Reshaping an antibody against a DUF370 protein

The surface this antibody Fv covers on its target, a DUF370 domain-containing protein from Bacillota, combines a helix bearing leucines and arginines with neighbouring strands and loops. Every structure and outcome here comes from computer prediction, with nothing measured in a lab.

Target: MFLHVGDDVVVSLKDLILILDLRSAAHAEATRTFLRRCAAEGRVLSGSEANAKSVVVTRDGVHYSPISSLTLMRRANLLRQALPGQLVW

Starting design: VH: EVQLVESGGGLVQPGGSLRLSCAASGFTFSDYDAHWVRQAPGKGLEWVGWIEVFKRYTDYADSVKGRFTISADTSKNTAYLQMNSLRAEDTAVYYCAREDDDLDYWGQGTLVTVSS VL: DIQMTQSPSSLSASVGDRVTITCRASQDIRDFLAWYQQKPGKAPKLLIYSTSTLQSGVPSRFSGSGSGTDFTLTISSLQPEDFATYYCQQDYKLPWTFGQGTKVEIK

Structure prediction before any mutation:
């Protein structure tokens, strides 16, 4: 199952760790420090910070996304509901 | 400027069909989800269904499931609502809306009247 | 389906009044709650998402609060342009559902 995170980029749900909201004024300095470390370590896998609304964190690194964190979370939850044999409301 | 424009509404007899269009501009259409929401005259808002444009995933309210189909044409930046087997209770203004967080931009609406 | 119930169905108020509208969900929706404003003959306009986050361009006199099943929209000082119908909406689970609306009228 793959989550569309903007443009032509998809992420496997198995690799998804969390989704960060970049537009919140309340986002912590820890988030900025984390993302600077990802950039320094070559773990920014796709996207541009300049237009990003969210960051998709995976096992291998991060994706900057133009899609809001709320929309991405909803998409991820719907994909889990679509899995064979899963009954979720 | 983000813009959504519905078209295709009109008068139709019960049992008939109608196709609504939602032309989008000012944003990357395939990045967003499109929703259809309707409002019967003098009544509240009712969610009809949605499409994740990139993957073509859809879902519908029970009241329209099996009769209505949502699709998208990314080459035209347009979402569609195909309405079949129309009933009097389907009479409403139909809005399309873009999802970014929630429904942040809406079209002006198009009126569908189902009457003998 | 998650049912959304607004209270009151209508109210009359004067310019400058503090207005409070409540919305109750039939089950826990965490903070997945939006508020919309609709004027006659117009499309709804998003005011607040995620319970308390103001949409861009929305005046600061609007605020939202709550969690779980009980939510509140507050207009701290009603202005002439705020006379409209207000809807809550849950985006926790499909199908998305709206409250029945609260009409705010001039006293």
């Amino acid at each position: 199952m793959f989550l569309h995170v903007g443009d032509d980029v998809v992420v496997s749900l198995k690799d998804l760790i969390l989704i960060l909201d970049l537009r919140s004024a309340a986002h912590a300095e820890a988030t900025r420090t984390f993302l600077r470390r990802c950039a320094a370590e070559g773990r920014v896998l796709s996207g541009s910070e300049a237009n990003a609304k969210s960051v998709v964190v995976t096992r291998d690194g991060v994706h900057y996304s133009p899609i809001s964190s709320l929309t991405l979370m909803r998409r991820a939850n719907l994909l889990r509901q679509a899995l064979p044999g899963q009954l979720v409301w | 400027e983000v813009q959504l424009v519905e078209s295709g509404g009109g008068l139709v007899q019960p049992g008939g069909s109608l196709r609504l269009s939602c032309a989008a501009s000012g944003f990357t259409f395939s990045d967003y989800d499109a929703h259809w929401v309707r409002q019967a005259p003098g009544k509240g808002l009712e969610w009809v269904g949605w499409i994740e444009v990139f993957k073509r995933y859809t879902d519908y309210a029970d009241s329209v499931k099996g009769r209505f189909t949502i699709s998208a044409d990314t080459s035209k930046n347009t979402a569609y609502l195909q309405m079949n087997s129309l009933r009097a209770e389907d009479t409403a203004v139909y809005y399309c809306a873009r999802e970014d967080d929630d429904l942040d931009y809406w079209g002006q609406g198009t009126l569908v009247t189902v009457s003998s | 389906d998650i049912q959304m119930t607004q209270s009151p169905s209508s109210l009359s108020a004067s310019v400058g009044d503090r207005v409070t509208i409540t919305c109750r969900a039939s089950q826990d929706i965490r903070d997945f709650l939006a508020w919309y404003q609709q004027k006659p003959g117009k499309a709804p306009k998003l005011l607040i998402y995620s319970t308390s986050t103001l949409q861009s361009g929305v005046p600061s006199r609007f605020s939202g609060s709550g969690s779980g099943t009980d939510f509140t929209l507050t207009i701290s000082s009603l202005q002439p342009e705020d006379f409209a119908t207000y809807y809550c909406q849950q985006d926790y689970k499909l199908p998305w559902t709206f409250g029945q609306g609260t009409k705010v009228e001039i006293k």

H: and L: mark the antibody's heavy and light chains, each numbered sequentially; residues without a prefix are the target's. Each variant is built on the template, the best design so far.

H:Asp31 rests against Gly6 and Ile67 and hydrogen-bonds to the backbone of Asp7, close to that residue's negative charge. What does H:D31G do?

Result: It is predicted to weaken binding. Glycine keeps only a backbone hydrogen bond to Arg75, and the antibody shifts, rearranging other contacts. The aspartate's contacts probably outweigh any repulsion.

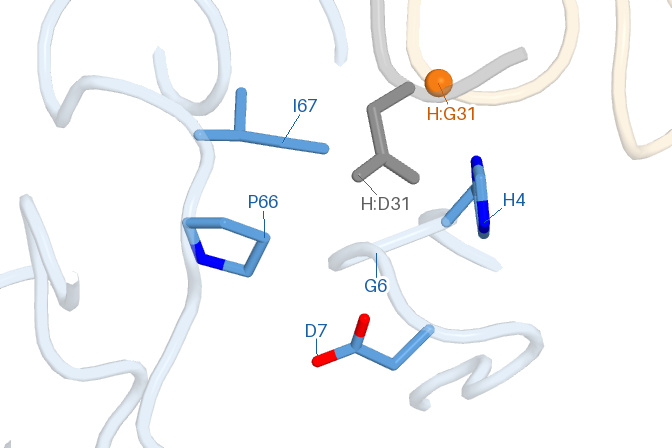
H:D31G near Gly6, Asp7 and Ile67, with the old side chain gray, the new orange and target residues blue. Here and below, any dashes link polar atoms that lie close in one sampled model; the text goes by what most predictions agree on, which may be fewer bonds.

H:Asp101, in the third heavy-chain loop, forms a salt bridge with Arg23 and hydrogen bonds with Ser68. How does H:D101H fare?

Result: It comes out behind in the prediction. No reliable pose emerges, but histidine presumably cannot replace the negative charge facing Arg23.

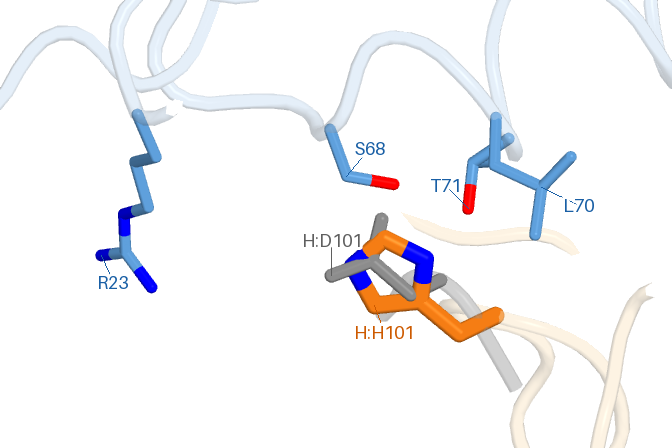
H:D101H beside Arg23 and Ser68.

What if H:D101I puts a hydrophobic side chain by the same Arg23 and Ser68?

Result: This variant is far less likely to bind, by the model. Its placement is uncertain. Isoleucine lacks even histidine's capacity for side-chain hydrogen bonds, which may explain the larger loss.

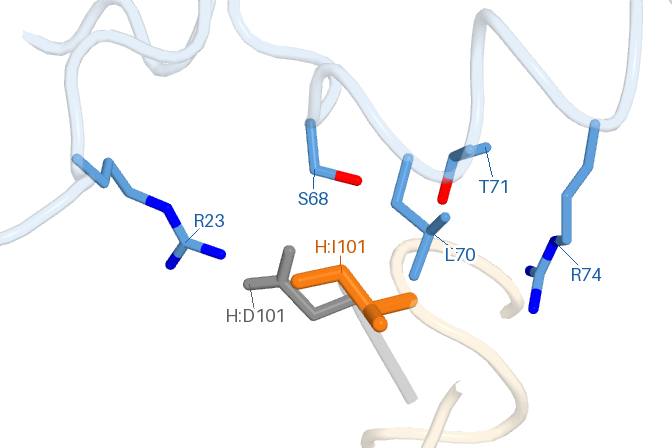
H:D101I with Arg23, Ser68 and Leu70.

Next door, H:Asp100 lies against Lys53, pairs with its charge and hydrogen-bonds to Ser68. What follows from H:D100P?

Result: Predicted binding weakens greatly, and the model cannot settle on a pose. Proline removes the acid and may also distort the loop.

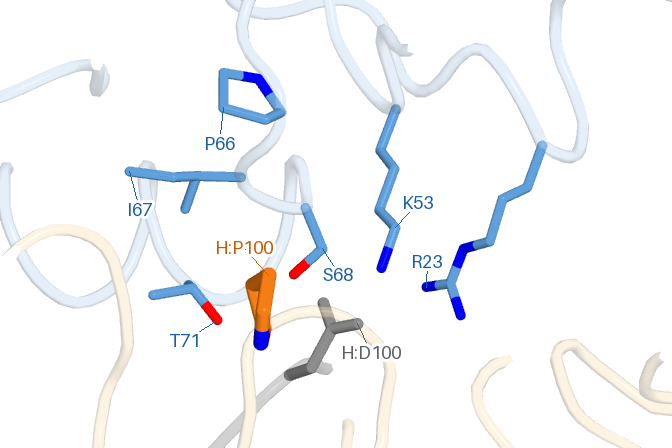
H:D100P beside Lys53 and Ser68.

H:Tyr32 hydrogen-bonds to Lys53, while the framework residue L:Tyr49 grazes Arg23. What happens with H:Y32V and L:Y49F together?

Result: The pair falls behind in the prediction. Valine only brushes Arg75, phenylalanine only brushes Leu70, and H:Asp31 loses contacts with Gly6 and Arg75. The missing hydroxyls may matter, but neither replacement can be blamed alone.

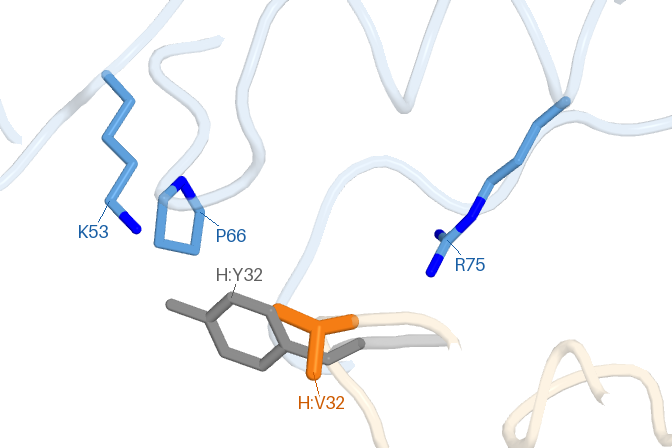
H:Y32V among Lys53, Pro66 and Arg75.

H:D100N turns the acid facing Lys53 and Ser68 into an amide. Which way does that go?

Result: The model finds binding less likely and offers no dependable pose. Since asparagine nearly preserves the shape, the charge itself seems to count.

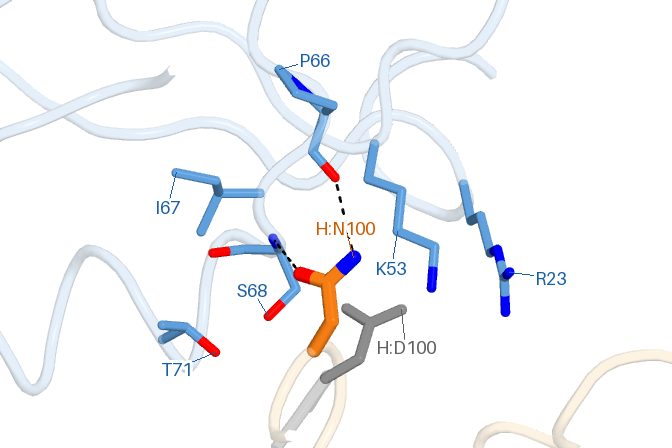
H:D100N near Lys53 and Ser68.

L:Lys93 has no consistent contact with the target. What is the effect of L:K93Q?

Result: Predicted binding is about the same. Glutamine finds no lasting partner either, suggesting the position contributes little. The template keeps lysine.

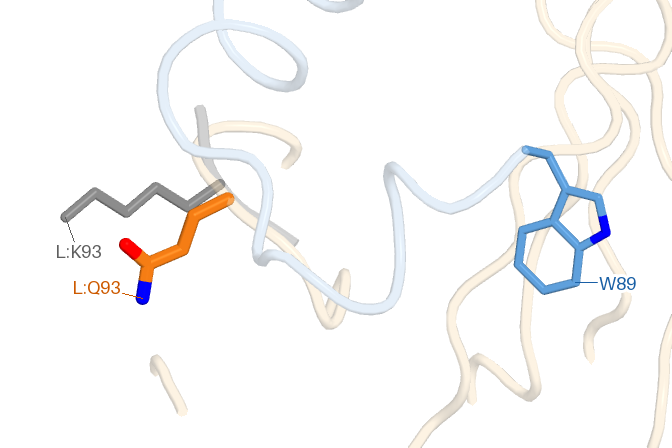
L:K93Q shown with Trp89.

H:Glu52 lies against Arg75 and forms a salt bridge with it. How does H:E52Y compare?

Result: It is predicted to weaken binding. Without a trustworthy pose, the cause could be the ring's bulk, the lost charge pairing or both.

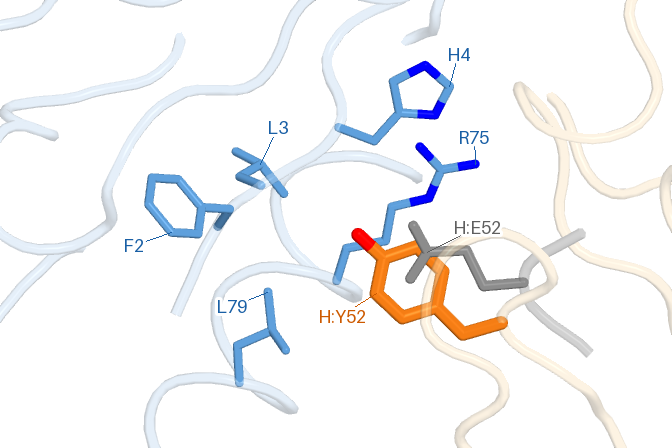
H:E52Y among His4, Arg75 and Leu79.

H:Lys55 donates a hydrogen bond to the backbone of Phe2. What comes of H:K55N?

Result: The prediction is roughly level, and lysine stays. Asparagine merely skims Phe2 and His4, so that hydrogen bond appears dispensable.

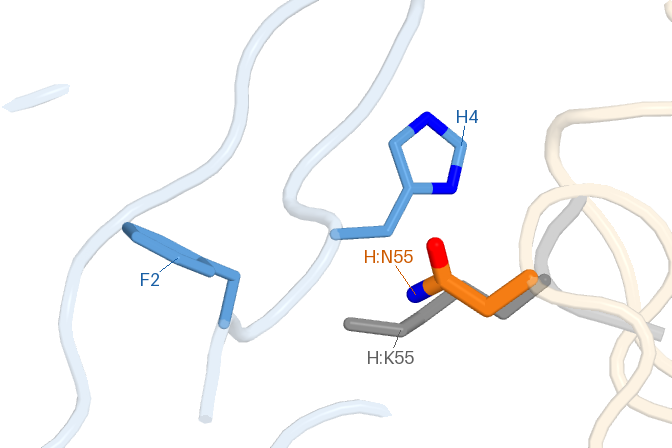
H:K55N beside Phe2 and His4.

L:Phe32 sets its ring against Leu70 on the helix. What does L:F32L do there?

Result: It comes out ahead in the prediction and becomes the template. Leucine meets Leu70 only lightly, while H:Asp100 trades its packing against Lys53 for a hydrogen bond to the Ser68 backbone, keeping its salt bridge. A smaller side chain may let the heavy-chain loop seat better.

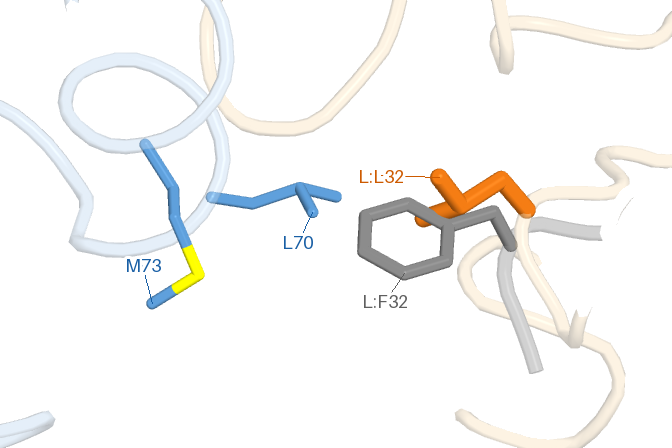
L:F32L next to Leu70 and Met73.

Farther along the helix, H:Tyr57 leans on Leu79 and L:Leu94 on Leu78. How do H:Y57R and L:L94F fare together?

Result: They are predicted to strengthen binding, and both join the template. Each new residue contacts the same leucine as before, and H:Asp102 loses a salt bridge to Arg74. Phenylalanine's ring or arginine's long stem may cover the leucines better, but the contacts neither explain the gain nor assign the credit.

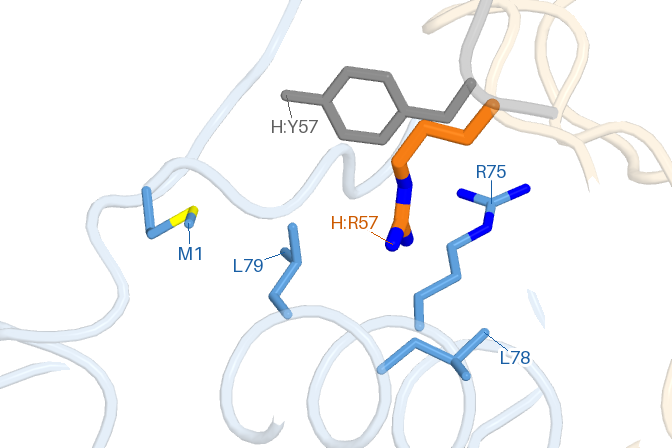
H:Y57R near Leu78 and Leu79.

L:Leu32 now just reaches Leu70. What about its isomer, through L:L32I?

Result: The variant is about as likely to bind, by the model, so leucine remains. Isoleucine sits more firmly on Leu70, but H:Asp31 loses its packing against Ile67, and the effects may cancel.

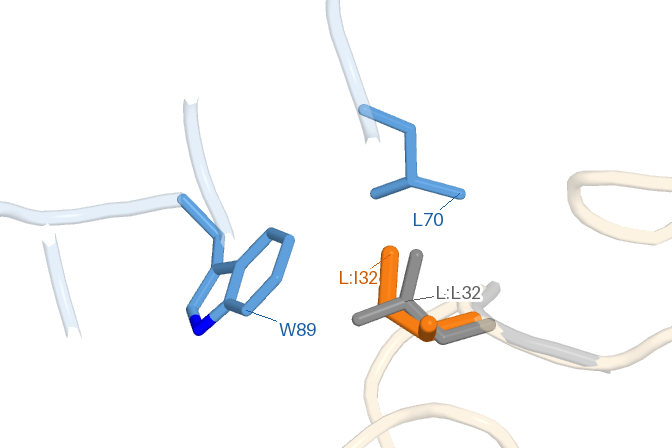
L:L32I with Leu70 and Trp89.

H:Asp100 now engages Lys53 and both the backbone and side chain of Ser68. Where does H:D100W lead?

Result: It lands far behind in the prediction, with no clear pose. Tryptophan cannot form the salt bridge and probably crowds this polar site.

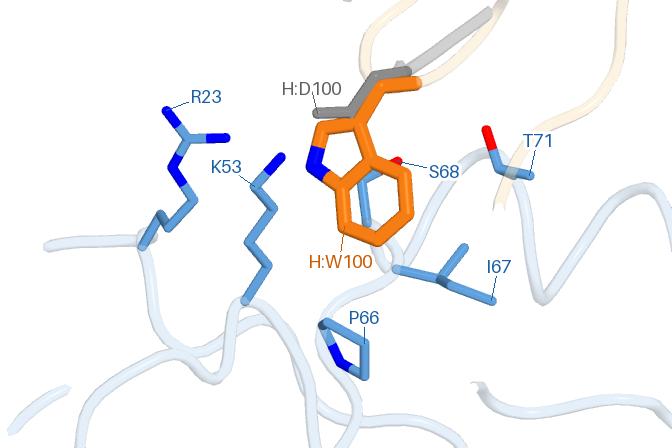
H:D100W laid onto the template's pose, near Lys53 and Ser68.

L:Asp91, in the third light-chain loop, makes only glancing contact with Leu70. What does L:D91G change?

Result: The variant is more likely to bind, by the model, and becomes the template. Glycine's backbone hydrogen-bonds to Arg74, and H:Asp102 regains its salt bridge there, although H:Glu52 eases off Arg75. Removing the side chain plausibly gives Arg74 room to reach both partners.

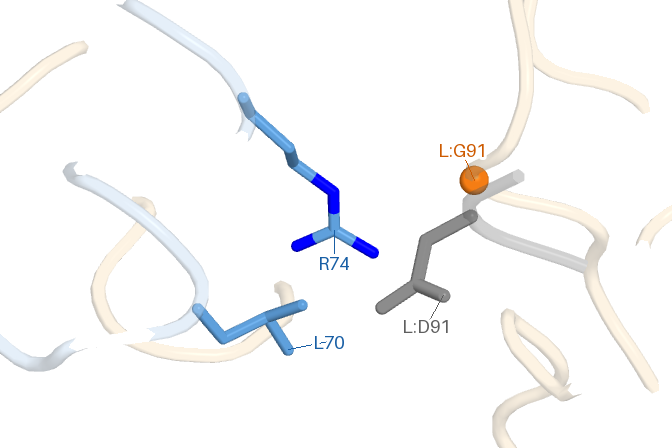
L:D91G beside Leu70 and Arg74.

In this template, H:Glu52 only grazes His4 and Arg75. What happens with H:E52Q?

Result: Predicted binding strengthens, and glutamine is carried forward. Its contacts are equally faint, leaving the gain unexplained. Perhaps an acid without its salt bridge is costly to shield from water, and glutamine avoids that cost without tyrosine's bulk, though tyrosine was tried in an earlier template.

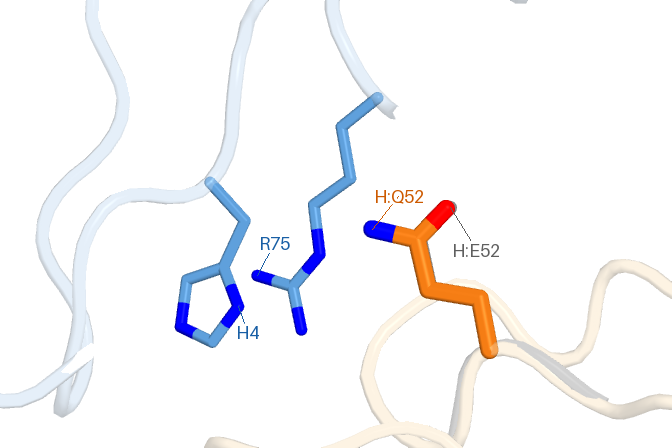
H:E52Q with His4 and Arg75.

H:Tyr32 now hydrogen-bonds to the backbone of Pro66, and H:Asp100 still holds Lys53 and Ser68. What do H:Y32F and H:D100R do together?

Result: The model makes binding far less likely and cannot place the antibody reliably. Arginine would probably repel Lys53, fitting the other losses at this position, but phenylalanine also lacks tyrosine's hydroxyl, so the blame may be shared.

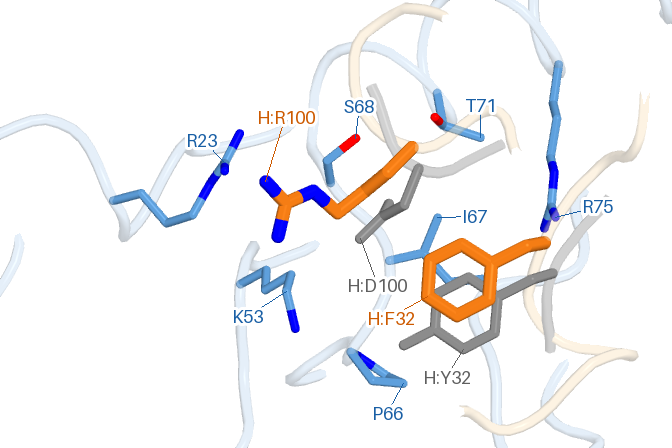
H:D100R and H:Y32F near Lys53, Pro66 and Ser68.

H:Arg57 now hydrogen-bonds to the backbone of Leu78. How does H:R57K compare?

Result: The two come out about even in the prediction, and arginine stays. Lysine keeps the charge but no stable contact, suggesting that this hydrogen bond adds little.

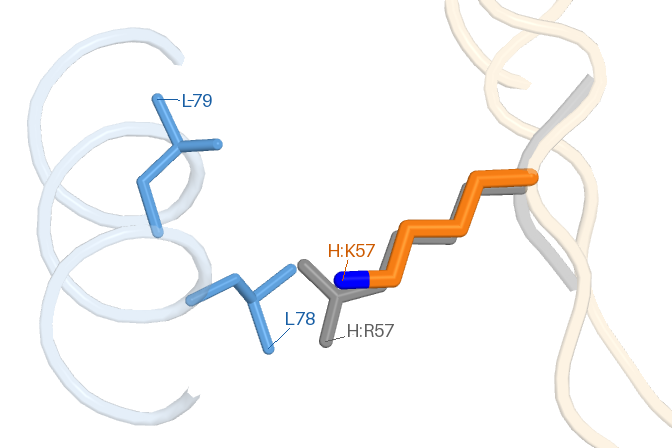
H:R57K beside Leu78 and Leu79.

The best design carries H:E52Q, H:Y57R, L:F32L, L:D91G and L:L94F. It comes out far ahead of the start in the prediction, with a confidently modelled interface.

Final design: VH: EVQLVESGGGLVQPGGSLRLSCAASGFTFSDYDAHWVRQAPGKGLEWVGWIQVFKRRTDYADSVKGRFTISADTSKNTAYLQMNSLRAEDTAVYYCAREDDDLDYWGQGTLVTVSS VL: DIQMTQSPSSLSASVGDRVTITCRASQDIRDLLAWYQQKPGKAPKLLIYSTSTLQSGVPSRFSGSGSGTDFTLTISSLQPEDFATYYCQQGYKFPWTFGQGTKVEIK

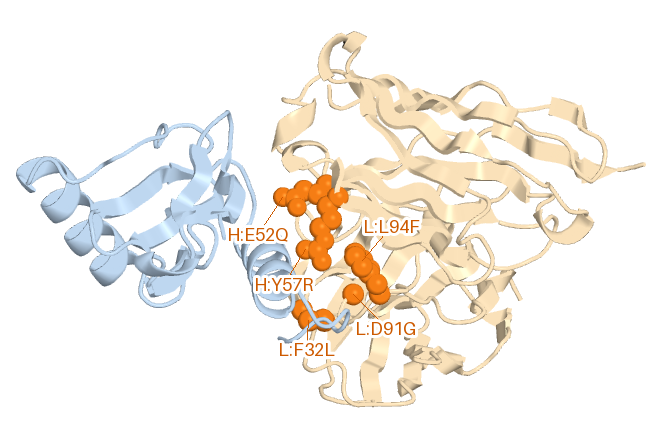
The final complex, with the target pale blue, the antibody pale orange and the changed side chains as orange spheres.

What, then, does this target want? The predictions favor acids placed to meet its positive charges: H:Asp100 at Lys53, H:Asp101 at Arg23, H:Glu99 and H:Asp102 at Arg74, and H:Asp33 at Arg75. The first two also hydrogen-bond to Ser68, and every variant replacing either falls behind; the other three are supported by modelled contacts alone. The same caution applies to the aromatic residues around them, H:Trp50 on Leu78, H:Phe54 on His4 and Val10, and L:Trp96 on Arg74.

Around that core, the predictions favor leucine or isoleucine at L:32, glycine at L:91, neutral glutamine at H:52, and a long basic residue at H:57 together with phenylalanine at L:94. H:55 and L:93 tolerate the amides tried. The model argues against losing the acid at H:100 or H:101, stripping the side chain from H:31, putting tyrosine at H:52, or replacing H:Tyr32 and L:Tyr49 together. Even on this basic surface, negative charge appears to pay only where the side chain has well-placed partners.